# Mutations in a helical minibinder against a DUF3833 family protein

The binder covered a largely hydrophobic surface of strands and loops on its target, a DUF3833 family protein from an Alphaproteobacteria bacterium. All structures and binding effects described here were predicted by computation, and none was measured in the laboratory.

Target sequence: MLPARPVLLLTGAVLAGCASMPDIPKPPPPKKLVLEQALTGRLLAEGAFVNSLTGGETRLNVLIDGTWEGQVLTLVEDFTYDGGLTERKTWRLTKTAEGIYSGTREDVIGAADVRQDGDGVRLDYRVTLDTGLGPIAVRFQDLLTLNADGSVENAAVVSKWGLKIGRVHLTMRPQKR

Starting binder, 79 residues: DIEEKKRKLKRLIEFLMMLYYMIDSAFDDAEERIRRRGGDDDEEEKIIRRMQRRMKKILKEMVEFLRRLLRELDEEEEQ

A model of the two together, with the target as the first chain:
């Protein structure tokens, strides 16, 4: 049985989260993350979900096909989890103002709030999680940052009632061709 | 009052559902670690799977019971 739920959004490393107080300081990201520039094309995201209750880790991969058209960034995400479970979810991020998007996805309740925050981008949204005993709503708060090599880190905190229940860390790398 | 009791009951139900979900991943991780060690894992895996099934059954039964209580409170309110 796959331990991680298929509703997890892409997340990556947060230099501000992990790197704000590292043993060996890393420079901040060299440039501003613009979603439609960084996430257009094919990308492979790799990383893990960490269960806060148990410390258990579930690795996952996501193949992303991003297209930018008519002020809408469409991200087709093909998830693969440990254990072989796969699923597809599609983000539609509509740019409504400079640095501001409204996002939808099949499992997102209402709309995701997507905003430029300094050089990074923050997402705040609620997701329906299928527990096997029925759905519950959980909150995701993601931070995306652009690395000097063109990869994008995504880190998320997953919470319910203000209690952290998990974290996700993914690194998204552009794929050639 | 009755509305606060319903809110607390809903939160407890959601909490148990969350535990049900999270316990699955914890046992999957434990089984994977045992397989990676390679030793005498058949008996350990059987014990772990039995514990997992028992814990999930208890949580499921608790959720079903609490849902029945919630329905009774809802029915009284809808008179």
């Amino acid at each position: 049985m796959l331990p991680a739920r298929p509703v997890l959004l892409l997340t990556g490393a947060v230099l501000a989260g992990c790197a704000s107080m590292p043993d060996i300081p890393k420079p901040p990201p060299p440039k501003k993350l613009v979603l439609e520039q960084a996430l257009t094309g094919r990308l492979l995201a790799e990383g893990a979900f960490v269960n806060s209750l148990t410390g258990g880790e579930t690795r996952l991969n996501v193949l992303i096909d991003g297209t930018w058209e008519g002020q809408v960034l469409t991200l087709v995400e093909d998830f693969t989890y440990d254990g072989g479970l796969t699923e597809r979810k599609t983000w539609r991020l509509t740019k409504t103002a400079e640095g501001i998007y409204s996002g939808t996805r099949e499992d997102v309740i209402g709309a995701a709030d997507v905003r430029q925050d300094g050089d990074g981008v923050r997402l705040d949204y609620r997701v329906t999680l299928d527990t096997g005993l029925g759905p519950i709503a959980v909150r995701f708060q993601d931070l995306l940052t652009l690395n000097a090599d063109g990869s994008v880190e995504n880190a998320a905190v997953v919470s319910k009632w203000g209690l952290k229940i998990g974290r996700v860390h993914l690194t998204m790398r552009p794929q050639k061709r | 009052d009755i509305e606060e009791k319903k809110r607390k009951l809903k939160r407890l139900i959601e909490f148990l559902m969350m535990l049900y979900y999270m316990i699955d991943s914890a046992f999957d991780d434990a089984e994977e670690r045992i397989r990676r060690r390679g030793g005498d894992d058949d008996e350990e895996e059987k014990i772990i799977r039995r514990m997992q099934r028992r814990m999930k059954k208890i949580l499921k039964e608790m959720v079903e019971f609490l849902r029945r209580l919630l329905r009774e409170l809802d029915e009284e309110e809808e008179q």

The binder's first helix supplied most of the starting interface. Its Arg11, Glu14 and Phe15 lay against target Trp161, while its Met17, Met18, Tyr20 and Tyr21 covered a patch around target Thr131, Leu133 and Ile136. Binder Met22, Ser25, Ala26 and Asp29 followed the target from Asn51 to Glu57. From the second helix, Lys60, Val63 and Arg67 met target Leu133. Below, residues belong to the binder unless assigned to the target.

## M17E, Y20I and Y21H

For M17E, Y20I and Y21H together, the predicted outcome relative to the starting design was a large loss of binding. Met17 had rested on target Thr131, Leu133, Gly134 and Ile136, Tyr20 on target Gly132 and Leu133, and Tyr21 on target Leu129 and Thr131. The variant could not be placed reliably. A charge in the mostly nonpolar site of Met17 was a plausible cause, although the mutations were not separated.

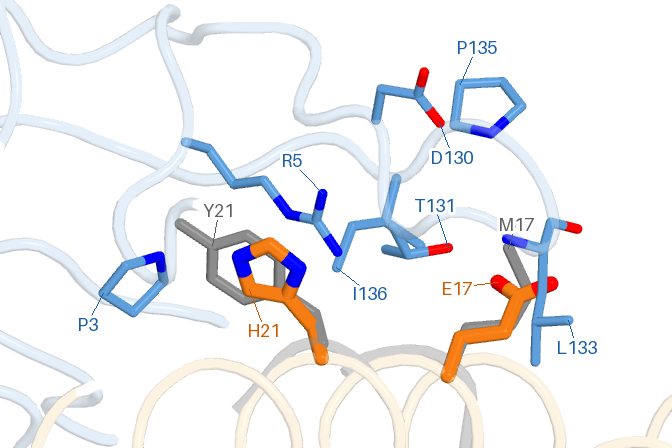
M17E and Y21H, overlaid on the earlier pose near target Thr131, Leu133 and Ile136, with old side chains gray, new ones orange and target residues blue. Throughout, dashed lines are the polar contacts of just the one model drawn; the discussion ignores those that don't recur across predictions.

## E14K, Y20R and Y21R

With E14K, Y20R and Y21R, predicted binding dropped far below that of the starting design. Glu14 had formed a salt bridge with target Lys160 and touched target Ile136 and Trp161. No dependable pose emerged, but lysine there would face a like charge, and the arginines would replace aromatic rings beside target leucines.

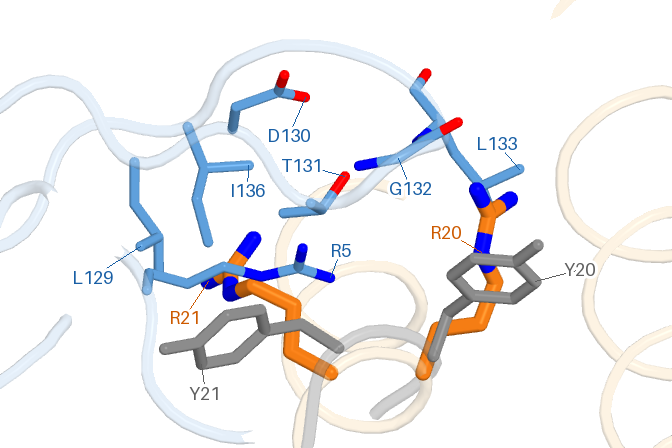
Y20R and Y21R, overlaid on the earlier pose near target Leu129, Thr131 and Leu133.

## R11F, M17W and S25T

The next variant carried R11F, M17W and S25T, which greatly worsened computed binding, so the starting design remained the running best. Arg11 had contacted target Trp161, and Ser25 had hydrogen-bonded to target Asn51. Tryptophan may have been too bulky for the site of Met17, but the pose was too uncertain to show new contacts.

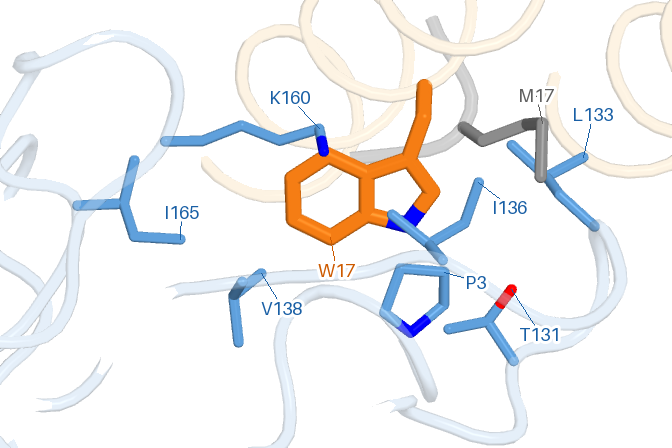
M17W beside target Thr131, Leu133 and Ile136.

## M18L

The M18L variant was predicted to associate more readily than the starting design and became the running best. Leucine packed against target Ile136 and Ile165, as methionine had. Because the partners were unchanged, the gain may have come from a less flexible side chain fitting the same hydrophobic patch.

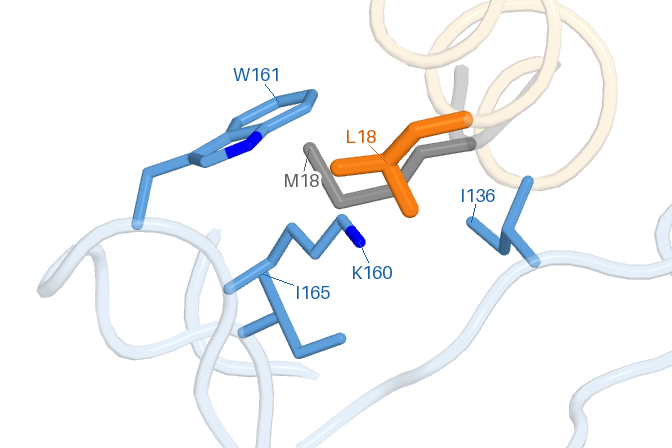
M18L beside target Ile136, Trp161 and Ile165.

## M55V

M55V made essentially no difference to predicted binding and was not kept. Neither side chain at this second-helix position had a steady target contact. Elsewhere, Met22 gained packing against target Asn51 without evident benefit.

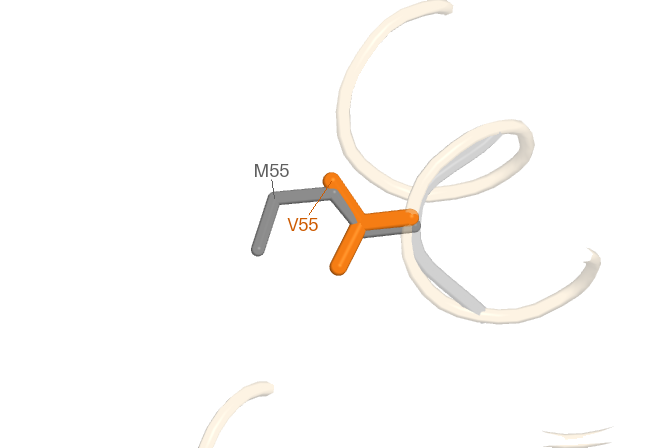
M55V, with the old binder overlaid on the new pose and no target residue nearby.

## E78A

For E78A, the computed outcome against the running best was no appreciable change, and the mutation was set aside. Position 78, at the end of the second helix, did not engage the target as either residue.

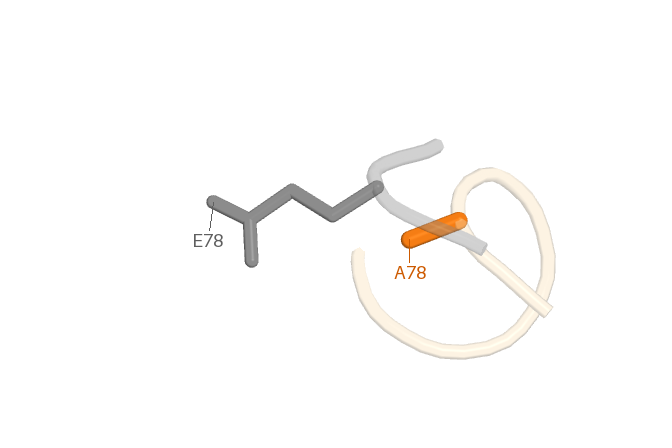
E78A, with no target residue close enough to draw.

## L18F, M22L and V63T

Given L18F, M22L and V63T, predicted binding stayed level, and the running best was retained. Phe18 kept the contacts with target Ile136 and Ile165 and also reached target Leu53 and Trp161. Leu22 held target Leu53 but lost the methionine's contact with target Ile165, and Glu14 no longer packed against target Trp161. Thr63, like valine, touched target Leu133. These gains and losses may have cancelled.

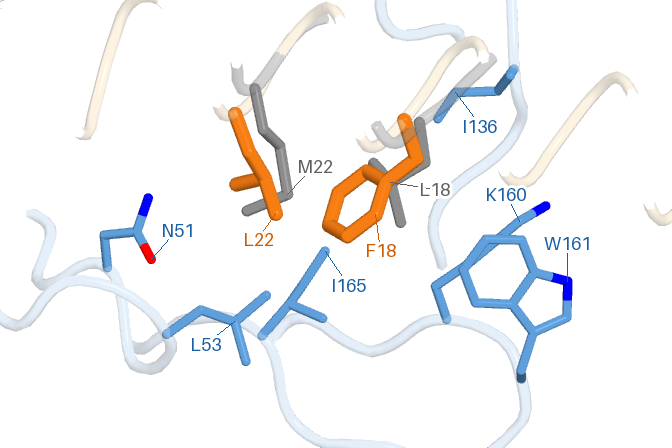
L18F and M22L among target Leu53, Ile136, Trp161 and Ile165.

## E14M, M22F and R67Y

Another variant combined E14M, M22F and R67Y, which worsened modelled binding and were discarded. Met14 lay against target Lys160 but could not form the salt bridge, and Tyr67 lost the arginine's hydrogen bond to the backbone of target Leu133. The pose shifted: Phe22 added target Phe49 and Asn51, Leu18 reached target Leu53, and Phe15 left target Trp161. The added packing apparently did not make up for the lost interactions.

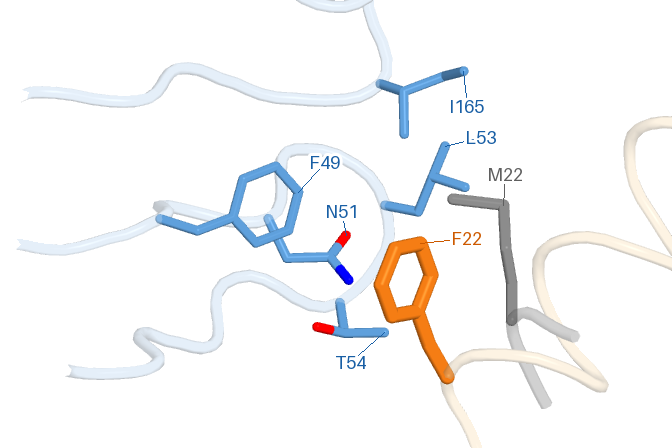
M22F beside target Phe49, Asn51, Leu53 and Ile165.

## F15A, Y21A and Q52K

The variant with F15A, Y21A and Q52K was predicted to associate about as readily as the running best and was not adopted. Ala15 still touched target Trp161, and Ala21 kept target Thr131 while losing target Leu129. Position 52, in the second helix, had no stable contact before or after. Neither aromatic ring therefore seemed essential.

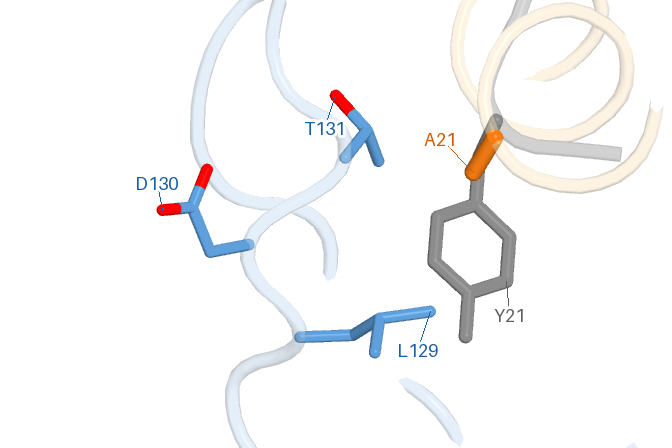
Y21A beside target Leu129, Asp130 and Thr131.

## R11Y, Y21A and M22S

R11Y, Y21A and M22S together improved predicted binding and joined M18L in the running best. Tyr11 packed against target Trp161, which Arg11 had only grazed in the M18L design. Ser22 exchanged the methionine's packing on target Leu53 and Ile165 for a hydrogen bond to target Asn51, and Ala21 again kept only target Thr131. The pose shifted, perhaps because smaller side chains let the helix settle differently. No single mutation could be credited.

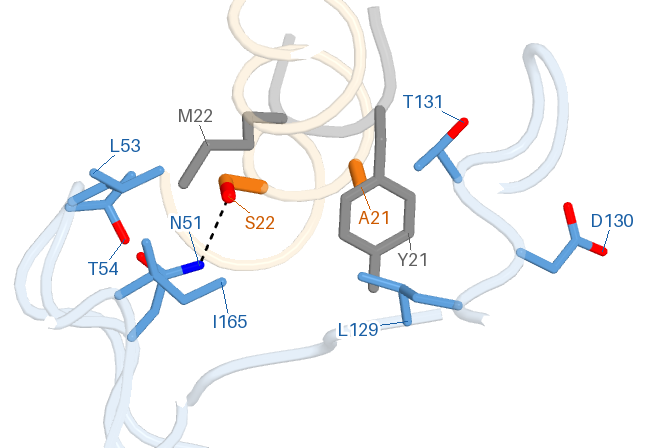
Y21A and M22S near target Asn51, Leu53, Leu129 and Thr131.

## G39L, D42E and F65A

For G39L, D42E and F65A, the predicted outcome was neither gain nor loss, and none was carried forward. Position 39 in the connecting loop and positions 42 and 65 in the second helix had no persistent target contact in either design.

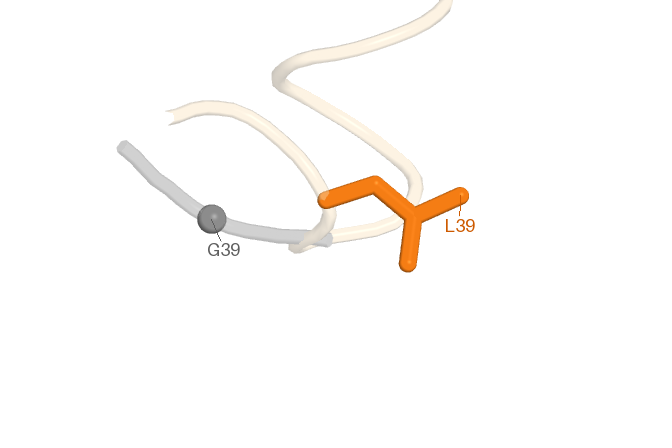
G39L, with the old binder overlaid on the new pose and no target residue nearby.

## M17D

With M17D alone, computed binding fell far below that of the running best, and Met17 was retained. Methionine had spanned target Thr131, Leu133, Gly134 and Ile136, whereas the aspartate variant had no trustworthy pose. A short, charged side chain would presumably lose that packing and be costly to bury.

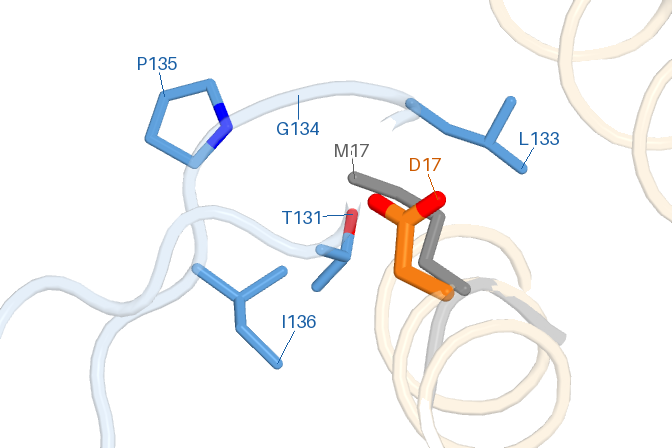
M17D beside target Thr131, Leu133, Gly134 and Ile136.

## F15A, A21S and D29V

The next variant introduced F15A, A21S and D29V, which improved modelled binding and entered the running best. Ala15 and Ser21 preserved the contacts with target Trp161 and Thr131, respectively. Asp29 had brushed target Gly55, Gly56 and Glu57, and Val29 lay just as lightly over target Thr54, Gly55 and Gly56. The mutated residues' contacts thus did not explain the gain. It may have arisen from a shift in pose, in which Ser25 gained packing and a hydrogen bond with target Thr54 while Leu18 lost a contact with target Lys160.

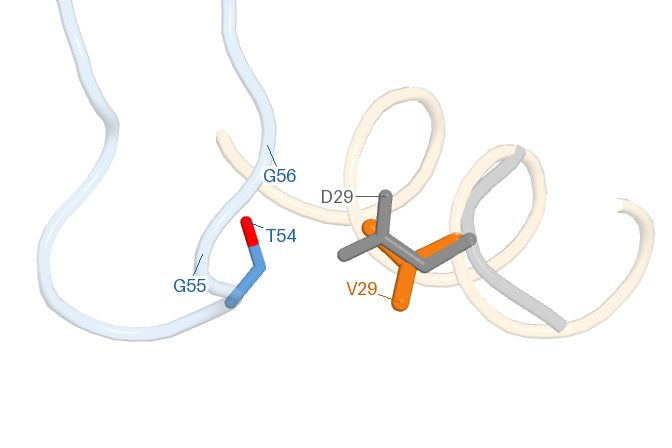
D29V near target Thr54, Gly55 and Gly56, with the old binder overlaid on the new pose.

## E14Q, S21H and V29H

E14Q, S21H and V29H severely impaired predicted binding and were not kept. Gln14 still touched target Ile136 and Trp161, but the salt bridge to target Lys160 became a hydrogen bond. His21 reached target Leu129 as well as Thr131, while His29 made no steady contact. The pose moved, and Ser25 lost its packing against target Thr54. Both the missing charge and the altered seating of the helix may have contributed.

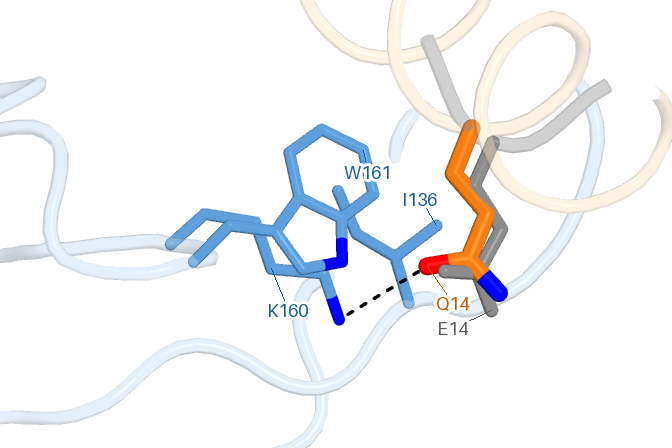
E14Q beside target Ile136, Lys160 and Trp161.

## Y20E

The Y20E variant was predicted to associate less readily than the running best, so Tyr20 stayed. Glutamate kept the contacts with target Gly132 and Leu133 and added a hydrogen bond to that glycine's backbone, but Met17 lost target Thr131. The new bond probably did not repay the cost of replacing an aromatic ring with a charge against this loop.

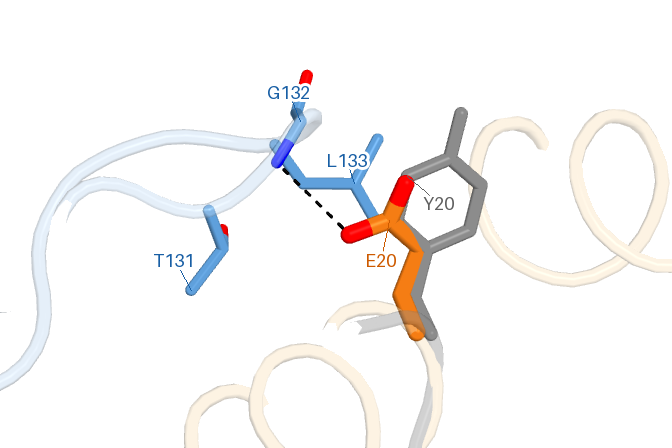
Y20E beside target Thr131, Gly132 and Leu133.

## M17N, S22Q and V29L

For M17N, S22Q and V29L, the predicted outcome was a large loss of binding, leaving the running best unchanged. Asn17 kept target Thr131, Leu133 and Ile136 but lost target Gly134. Gln22 preserved the hydrogen bond to target Asn51 and added packing on target Leu53, while Leu29 remained as peripheral as valine. The polar residue at position 17 was the likeliest cause, in line with M17D, although it was not tested alone.

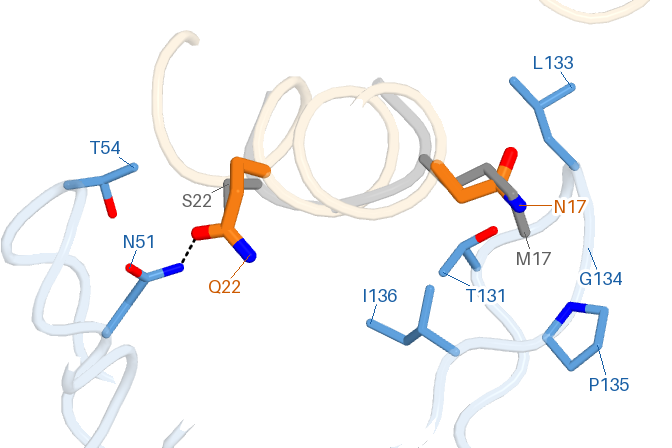
M17N and S22Q near target Asn51, Thr131, Leu133 and Ile136.

## The final design and what the target favors

The best design carried R11Y, F15A, M18L, Y21S, M22S and D29V. It was predicted to bind far better than the starting design, with a confidently modelled interface.

Final binder: DIEEKKRKLKYLIEALMLLYSSIDSAFDVAEERIRRRGGDDDEEEKIIRRMQRRMKKILKEMVEFLRRLLRELDEEEEQ

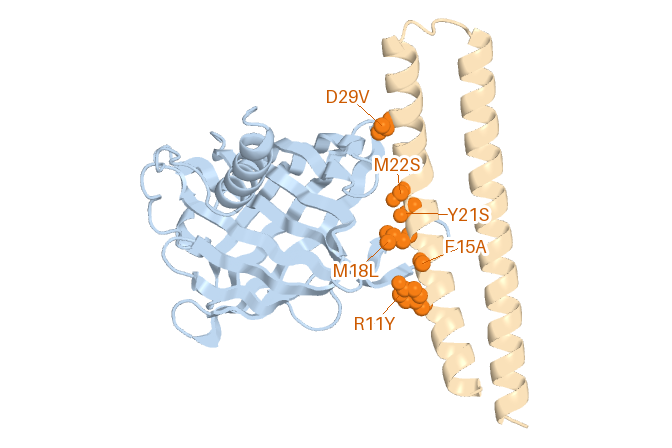
The final complex, with the target pale blue, the binder pale orange and side chains that differ from the start as orange spheres.

The predictions favored a hydrophobic center on the first helix, and single mutations gave the clearest evidence for it: methionine at 17 against target Leu133 and Ile136, leucine at 18 against target Ile136 and Ile165, and tyrosine at 20 over target Gly132 and Leu133.

Combined mutations supported, less directly, glutamate at 14 opposite target Lys160, tyrosine at 11 on target Trp161, a small residue at 21, and serines at 22 and 25 for hydrogen bonds to target Asn51 and Thr54. Alanine sufficed at 15, and position 29 stayed at the margin. The best design also kept Lys60 and Val63 against target Leu133, with Arg67 bonded to its backbone.

The predictions disfavored variants that put a charged, polar or very bulky residue at 17, placed a charge at 20, or removed the negative charge at 14. Mutations confined to positions away from the interface offered no predicted benefit, and added contacts did not by themselves make a better design.